# Fitting an antibody to a DUF951 protein

The target is a small DUF951 domain-containing protein from Chloroflexota. Its binding site combines strands bearing hydrophobic and polar side chains with loops rich in cysteine and glycine.

Target sequence: MSQESTPQEPSVQPGDLVTLRKPHPCGSRQWVVSRIGADIGLTCTGCGRTVLLPRHEFRGKVQHITRRPEG

Starting antibody Fv: VH: EVKLQESGPGLVAPSQSLSITCTVSGFSLTDFLVNWVRQPPGKGLEWLGMIVGDIYTSYNSALKSRLSISKDNSKSQVFLKMNSLQTDDTARYYCARLSYGDEEGDGSYWGQGTSVTVSS VL: DIELTQSPASLAVSLGQRATISCRASKSLTNNGKDQLFWYQQKPGQPPKLLIYLASNRASGVPDRFWGSGSGTDFTLNIHPVEEEDAATYYCQHKPDDPSTFGAGTKLEIK

In silico complex, binder last:
């Protein structure tokens, strides 16, 4: 299980919706990917607050990713 | 002091477009979401949409094809555009910063609304 | 989309009595242990005012005679004792999913 066994980090783009395991203080479960870099920037759809997660934290907290279609 | 104020055209002919500007003060649009809500005369509240993270827009499903929401953070303005107006789009249009739960006291701030009449 | 059904559409209550207003969601509003249900009061000629957030928490400045209860899909707003100033229309709203919706409203009149 040594080669293709390690999946890449979840692939996300700005505008994608993600559901996180950890509760947000406002109770919303959905976040918009607002930027991609060394960290993943997420904006809460419930309250509009932004957080930056290191990629390893993002991987551990992400439950579901929905690719945002254009239009 | 948190304030929101809508500015719109008042009267619009059928089939034309509506543009309304929400100007906010007392908070930053990078920190809080502004929602658009309308209320036809004598009827209930209808959520229209919002913009999240400068990119993602969420719209009322029945109106999605006619709505466009954008914002300018530096001007503290949020914009609502609605195309192909019909007489049943006559309503008072509000922008509002709605509650997020346990972060702030009442947390709900509404503009006074702007009346839009669609009539020939 | 989530539908919110409010009942009754209107009610008339005597001063000092209890008003109970129902809001039922077409699917659970529980998200991360919190019920994403909000109650608003709207008096004629005014924008709505938040009363209850996250199903059961009173907003700042809201009197104790207002309280919310319920979870999942079934929610209630209670007003007791009803006072003359409570004559208004009450709306529920949800926000756990995109898009948000309001209930159709319940008009409370004082006998």
């Amino acid at each position: 299980m040594s080669q293709e066994s390690t999946p890449q980090e979840p692939s996300v783009q700005p505008g994608d919706l993600v559901t996180l395991r950890k509760p947000h203080p406002c109770g919303s479960r959905q976040w918009v990917v607002s930027r991609i870099g060394a960290d993943i920037g997420l904006t809460c759809t419930g309250c509009g607050r932004t957080v930056l997660l290191p990629r390893h934290e993002f991987r551990g907290k992400v439950q579901h990713i929905t690719r945002r279609p254009e239009g | 002091e948190v304030k929101l104020q809508e500015s719109g055209p008042g009267l619009v002919a059928p089939s034309q477009s509506l543009s309304i500007t929400c100007t906010v003060s007392g908070f930053s649009l990078t920190d809080f979401l502004v929602n658009w809500v309308r209320q036809p005369p004598g009827k209930g509240l209808e959520w229209l949409g919002m913009i999240v993270g400068d990119i993602y827009t969420s719209y009322n499903s029945a109106l999605k094809s006619r709505l466009s929401i954008s914002k300018d953070n530096s001007k503290s303005q949020v914009f609502l555009k609605m195309n192909s107006l019909q007489t049943d789009d006559t309503a008072r249009y509000y922008c509002a910063r709605l509650s997020y739960g346990d972060e702030e006291g009442d947390g709900s701030y509404w503009g006074q609304g702007t009346s839009v009449t669609v009539s020939s | 989309d989530i539908e919110l059904t409010q009942s009754p559409a209107s009610l008339a209550v005597s001063l000092g009595q209890r008003a109970t207003i129902s809001c039922r969601a077409s699917k659970s509003l529980t998200n991360n242990g919190k019920d994403q249900l909000f109650w608003y009061q709207q008096k004629p000629g005014q924008p709505p005012k938040l009363l209850i957030y996250l199903a059961s928490n009173r907003a700042s400045g809201v009197p104790d005679r207002f309280w919310g209860s319920g979870s999942g899909t079934d929610f209630t707003l209670n007003i007791h004792p009803v006072e003359e100033e409570d004559a208004a229309t009450y709306y529920c709203q949800h926000k756990p999913d995109d898009p948000s919706t309001f209930g159709a409203g319940t008009k409370l009149e004082i006998k």

Every structure here is computed, and every verdict on binding is drawn from those models without any measurement. Numbering runs sequentially along each chain. Binder residues carry VH or VL, and unprefixed residues belong to the target. Each variant is compared with the baseline, the best design so far.

## The strand face and the cysteine loops

What happens with VH V52->T, VH I55->T, VH Y56->W and VL P96->Y together? VH V52 rests against V32, T43 and T45, VH I55 against P14 and G15, and VH Y56 against L17 and V32. VL P96 grazes Q30.

Prediction: The modelled interface deteriorates, and no reliable pose emerges. Polar threonines and larger rings may fit this largely hydrophobic patch poorly, though no single swap can be blamed.

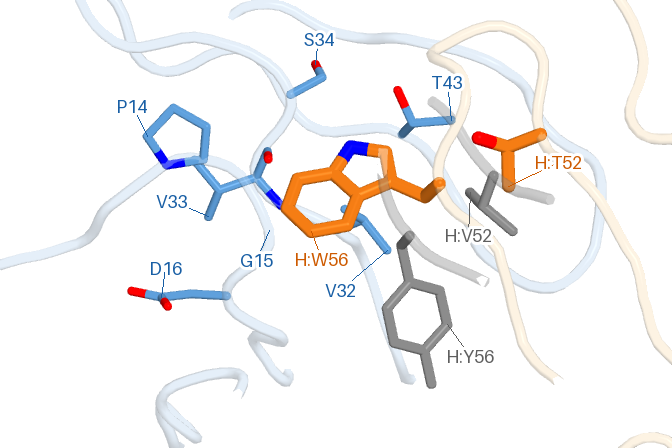
VH Y56->W and VH V52->T, old side chains gray and new ones orange, with target residues including P14, G15, V32 and T43 in blue. In every panel, a dashed line is a polar contact in that particular model; only those that persist from model to model count as bonds in the text.

What about VH S99->I, VL N31->S, VL Q36->R and VL P99->L? VL N31 hydrogen-bonds to the G27 backbone, and VL Q36 to the backbones of C26 and G27. The other two lack steady contacts.

Prediction: This set is expected to enhance affinity and becomes the baseline. The pose shifts: VL R36 bonds to the backbones of C26 and G46, VL S31 keeps the G27 bond, and VL K95 gains one to the T45 backbone. VH I99 brushes C47, VL L99 has no steady partner, and some VH packing is lost. Arginine's reach across both cysteine loops may help, but the four swaps share the credit.

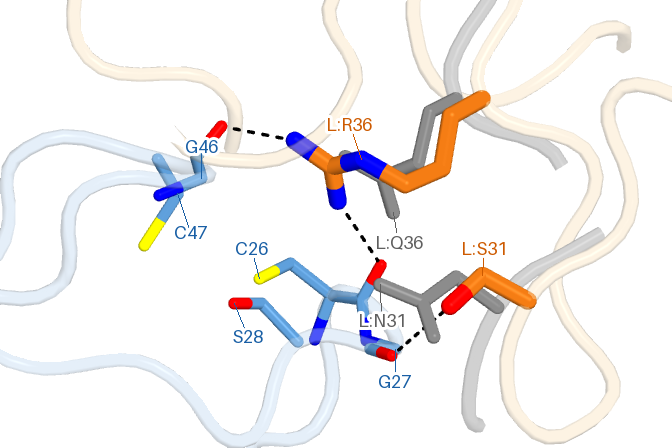
VL Q36->R and VL N31->S beside C26, G27, S28, G46 and C47.

How does VH D31->G fare? The aspartate forms a salt bridge with R35 and a backbone hydrogen bond to T50.

Prediction: The swap is predicted to be tolerated, leaving the baseline unchanged. Glycine only grazes G48. Perhaps the salt bridge barely repays the cost of pulling its charges away from water.

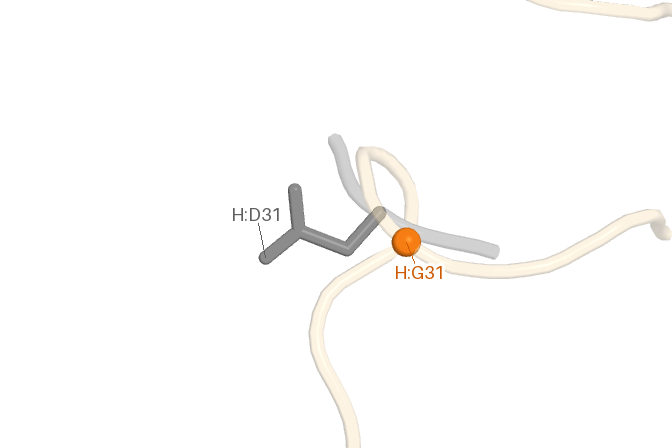
Close-up of VH D31->G.

What does VH Y100->P do, where tyrosine lightly touches G46 and C47?

Prediction: The modelled interface holds level, so the baseline stays. Proline settles against C47, and packing gained elsewhere by VH may offset packing lost by VL.

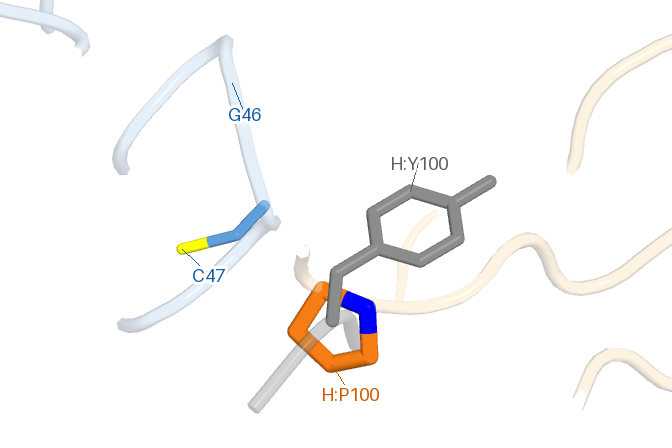
VH Y100->P beside G46 and C47.

## Around S28, T45 and C47

What follows from VH I55->V, VH Y56->I, VL R36->I and VL D97->A? VH I55 contacts P14, G15 and R68, and VH Y56 contacts L17, V32 and R68. VL R36 bridges C26 and G46, while VL D97 hydrogen-bonds to S28 and leans on Q30.

Prediction: The combination is predicted to be severely damaging, with no dependable pose. The new VL side chains cannot hydrogen-bond and the VH ones are smaller, so both polar and packing losses may contribute.

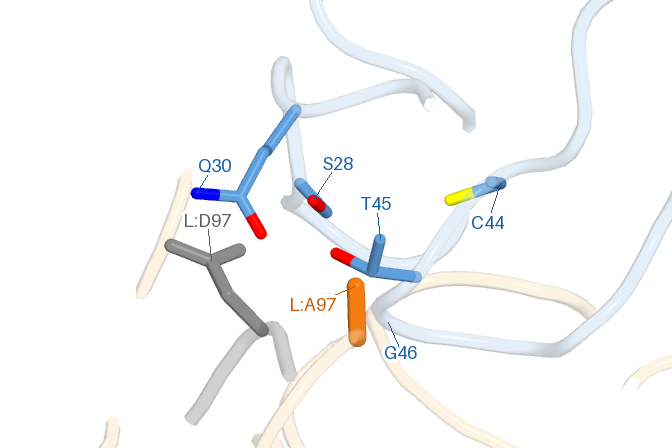
VL D97->A with S28, Q30, C44, T45 and G46.

How about VH F32->W, VH V52->I, VH Y100->R and VL S31->R? VH F32 grazes T50, VH V52 meets V32 and T43, VH Y100 brushes G46 and C47, and VL S31 bonds to the G27 backbone.

Prediction: Expected affinity is about the same, and the baseline stands. VH I52 adds T45, and VH R100 bonds to the C47 backbone but sits near the like-charged R49, which gains a salt bridge from VH D102. VH W32 has no steady contact, and VL R31 loses the G27 bond. Gains and losses plausibly cancel.

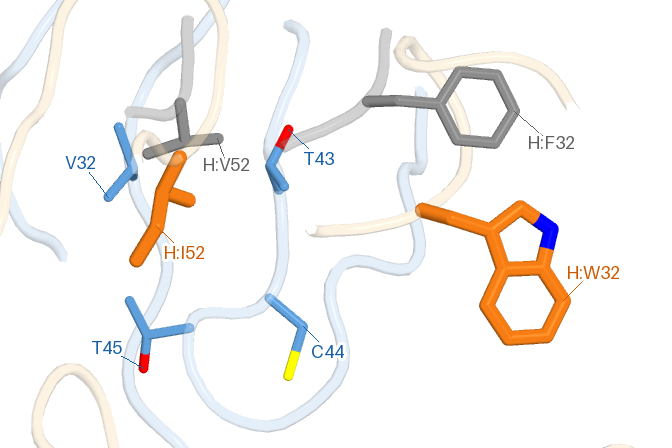
VH V52->I and VH F32->W with V32, T43, C44 and T45.

What does VL D97->L do alone? The aspartate bonds to S28 and lies against Q30.

Prediction: It is predicted to destabilize the complex, and the pose becomes uncertain. Leucine has a similar branched shape but cannot accept a hydrogen bond through its side chain, suggesting that polarity matters here.

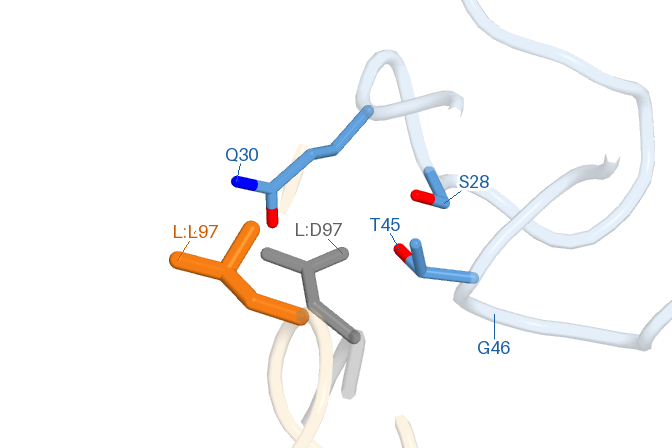
VL D97->L beside S28, Q30, T45 and G46.

What comes of VH G101->I, at a position with no steady target contact?

Prediction: Isoleucine is predicted to be tolerated but is not carried forward. It reaches C26, a contact that apparently adds little.

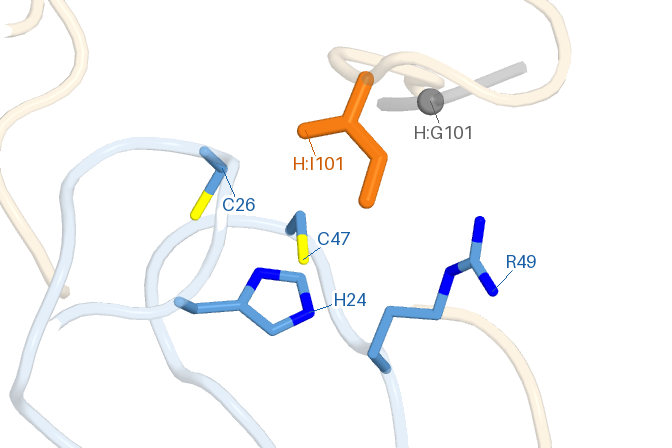
VH G101->I with H24, C26, C47 and R49.

And VL K95->N, where lysine hydrogen-bonds to the T45 backbone?

Prediction: This swap is expected to reduce affinity. Asparagine merely skims G46, probably too short to keep the bond. VL N32 and VL K34 also lose contacts with G27 and C26, respectively, and gains elsewhere at T45 and C47 seem not to compensate.

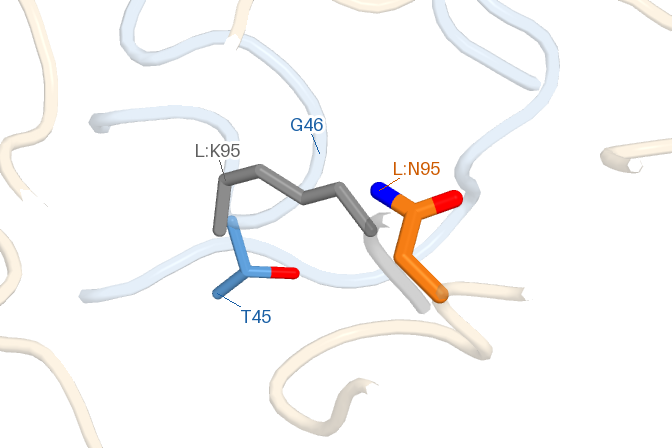
VL K95->N beside T45 and G46.

## The CDR3 loops and their neighbours

How does the complex respond to VL P96->G? This proline has no steady target contact in the baseline.

Prediction: The modelled interface improves, making this the new baseline. Glycine lightly touches T45 and G46. VH D31 gains hydrogen bonds to S34 and T43 and VH F32 settles on T50, while VH I55 leaves G15 and VL D98 leaves T45. A more flexible CDR-L3 may let the other loops seat better.

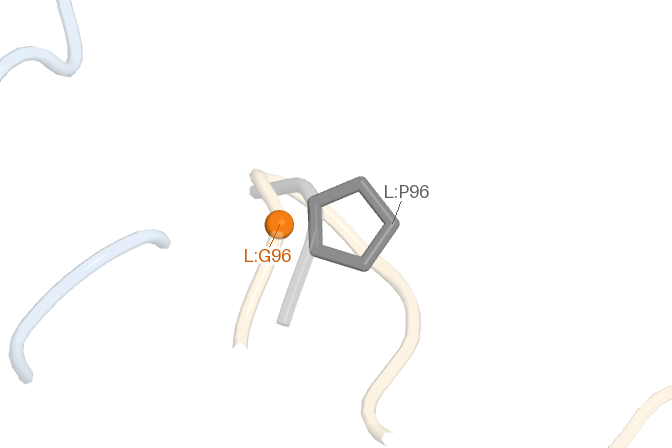
Close-up of VL P96->G.

What about VH L98->I, where leucine only brushes C47 and G48?

Prediction: The swap is predicted to be advantageous and joins the baseline. Isoleucine brushes the same residues, so the contacts do not explain the gain.

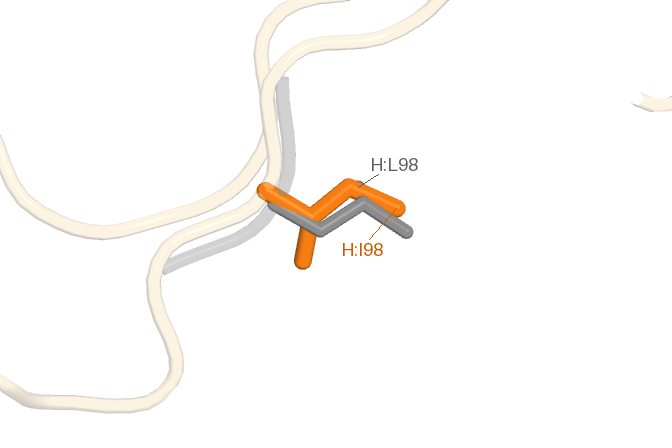
Close-up of VH L98->I.

What happens with VH Y100->D? The tyrosine now lies against C47, and their backbones share a hydrogen bond.

Prediction: The modelled interface deteriorates sharply, leaving no trustworthy pose. Proline and arginine appear in tolerated variants of an earlier baseline, so losing the ring seems a less likely cause than placing a negative charge against this loop.

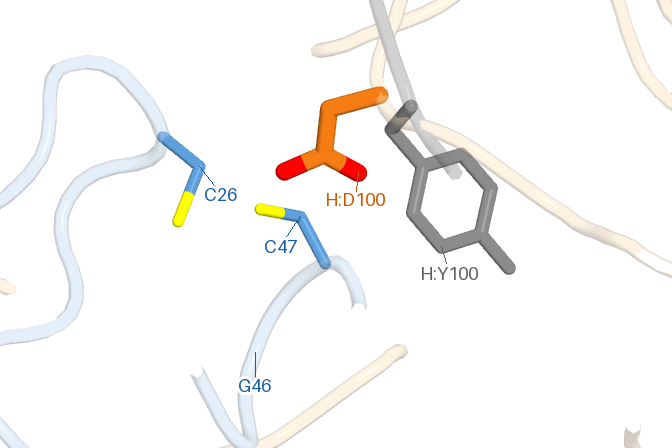
VH Y100->D with C26, G46 and C47.

How do VH I98->V, VH Y100->F, VH E103->L and VL D98->N fare together? VH I98 grazes C47 and G48, VH Y100 holds C47, VH E103 forms a salt bridge with R49, and VL D98 hydrogen-bonds to Q30.

Prediction: Together they are expected to reduce affinity. These contacts persist except for the salt bridge, as VH L103 can only rest against R49. That lost charge pair is a plausible cause, though no variant isolates it.

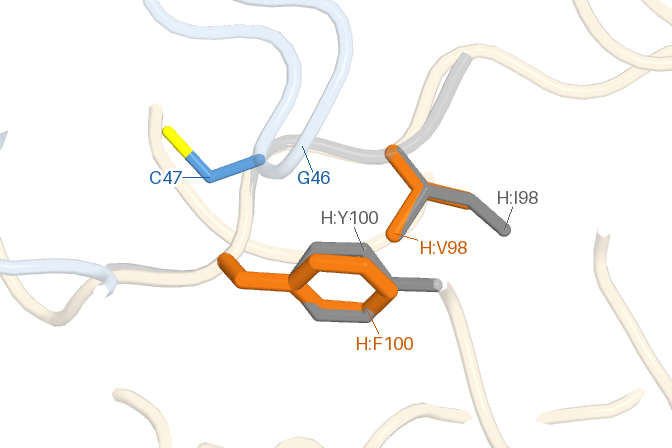
VH Y100->F and VH I98->V beside G46 and C47.

What results from VH L33->S, VH Y56->L, VL K95->L and VL D97->N? VH L33 contacts T45 and G48, while VH Y56 covers L17, V32 and T45 and bonds to Q30. Both VL residues hydrogen-bond to T45, and VL D97 also engages S28 and Q30.

Prediction: The set is predicted to destabilize the complex greatly, and the binder cannot be placed with confidence. Disturbing so much packing and bonding around T45 at once may be responsible.

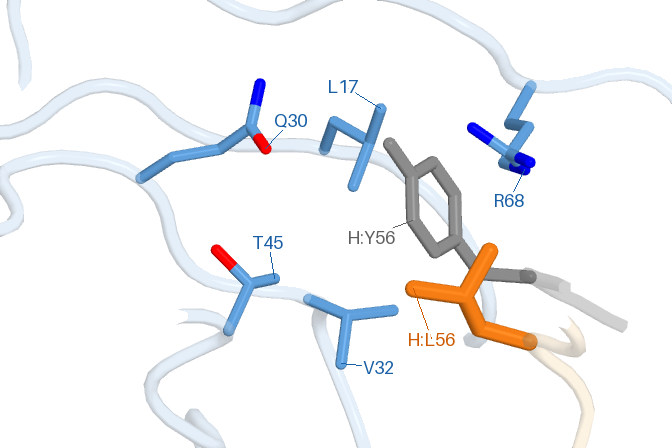
VH Y56->L with L17, Q30, V32, T45 and R68.

## The rim of the site

What does VH I55->L change, where isoleucine leans on R68?

Prediction: Leucine is predicted to be tolerated, without displacing the baseline. A backbone hydrogen bond to R68 replaces the packing, seemingly an even trade.

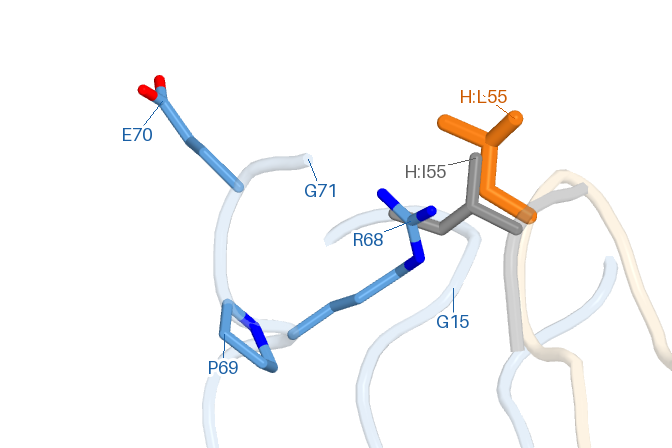
VH I55->L with G15, R68, P69, E70 and G71.

How about VL G33->D, at a CDR-L1 position lacking steady target contact?

Prediction: Expected affinity barely moves, and the baseline stays. Aspartate finds no partner either, so its charge probably remains in water.

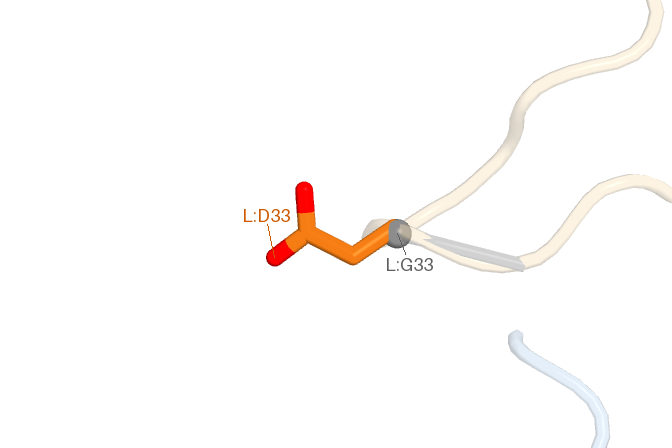
Close-up of VL G33->D.

What does VH D31->G do on this baseline? The aspartate now bonds to S34, pairs with R35 and makes a backbone hydrogen bond to T43.

Prediction: Again it is predicted to be tolerated and is not kept. Glycine preserves the T43 bond, while VH I55 moves from R68 to G15. The aspartate side chain appears dispensable despite its contacts.

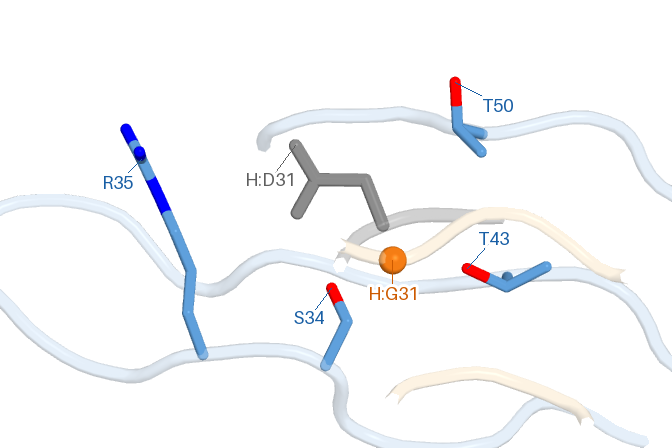
VH D31->G beside S34, R35, T43 and T50.

## The whole interface

The best design carries VH L98->I, VH S99->I, VL N31->S, VL Q36->R, VL P96->G and VL P99->L. Its pose is modelled with confidence, and the swaps together are predicted to be strongly advantageous over the start.

Final design: VH: EVKLQESGPGLVAPSQSLSITCTVSGFSLTDFLVNWVRQPPGKGLEWLGMIVGDIYTSYNSALKSRLSISKDNSKSQVFLKMNSLQTDDTARYYCARIIYGDEEGDGSYWGQGTSVTVSS VL: DIELTQSPASLAVSLGQRATISCRASKSLTSNGKDRLFWYQQKPGQPPKLLIYLASNRASGVPDRFWGSGSGTDFTLNIHPVEEEDAATYYCQHKGDDLSTFGAGTKLEIK

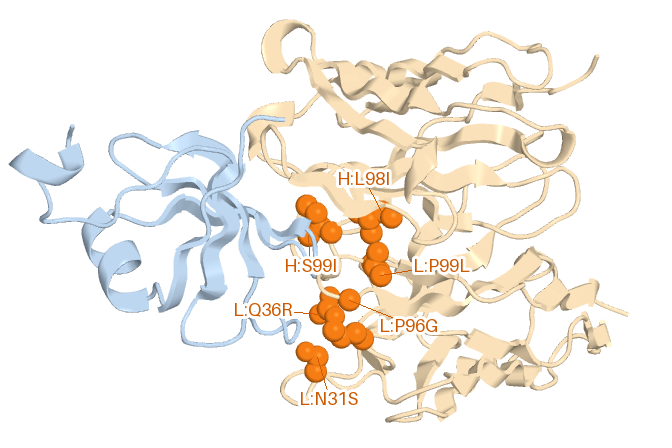
The final complex, target pale blue and binder pale orange, with side chains that differ from the start as orange spheres.

The predictions favor hydrogen bonds to this target's loops. Single swaps support a long donor at VL K95 for the T45 backbone and a polar acceptor at VL D97 for S28. Evidence from combined swaps also points to VL R36 bridging C26 and G46, an acid at VH E103 facing R49, and hydrophobic or aromatic packing from VH L33, VH V52 and VH Y56 across L17, V32 and T45.

They also favor glycine at VL 96 and isoleucine at VH 98, although both make little direct contact. VH 31, VH 101 and VL 33 leave some room for change, as does VH 55 for leucine. What they argue against is aspartate at VH 100, shortening VL K95 to asparagine, and trading the polar loop contacts for hydrophobic side chains.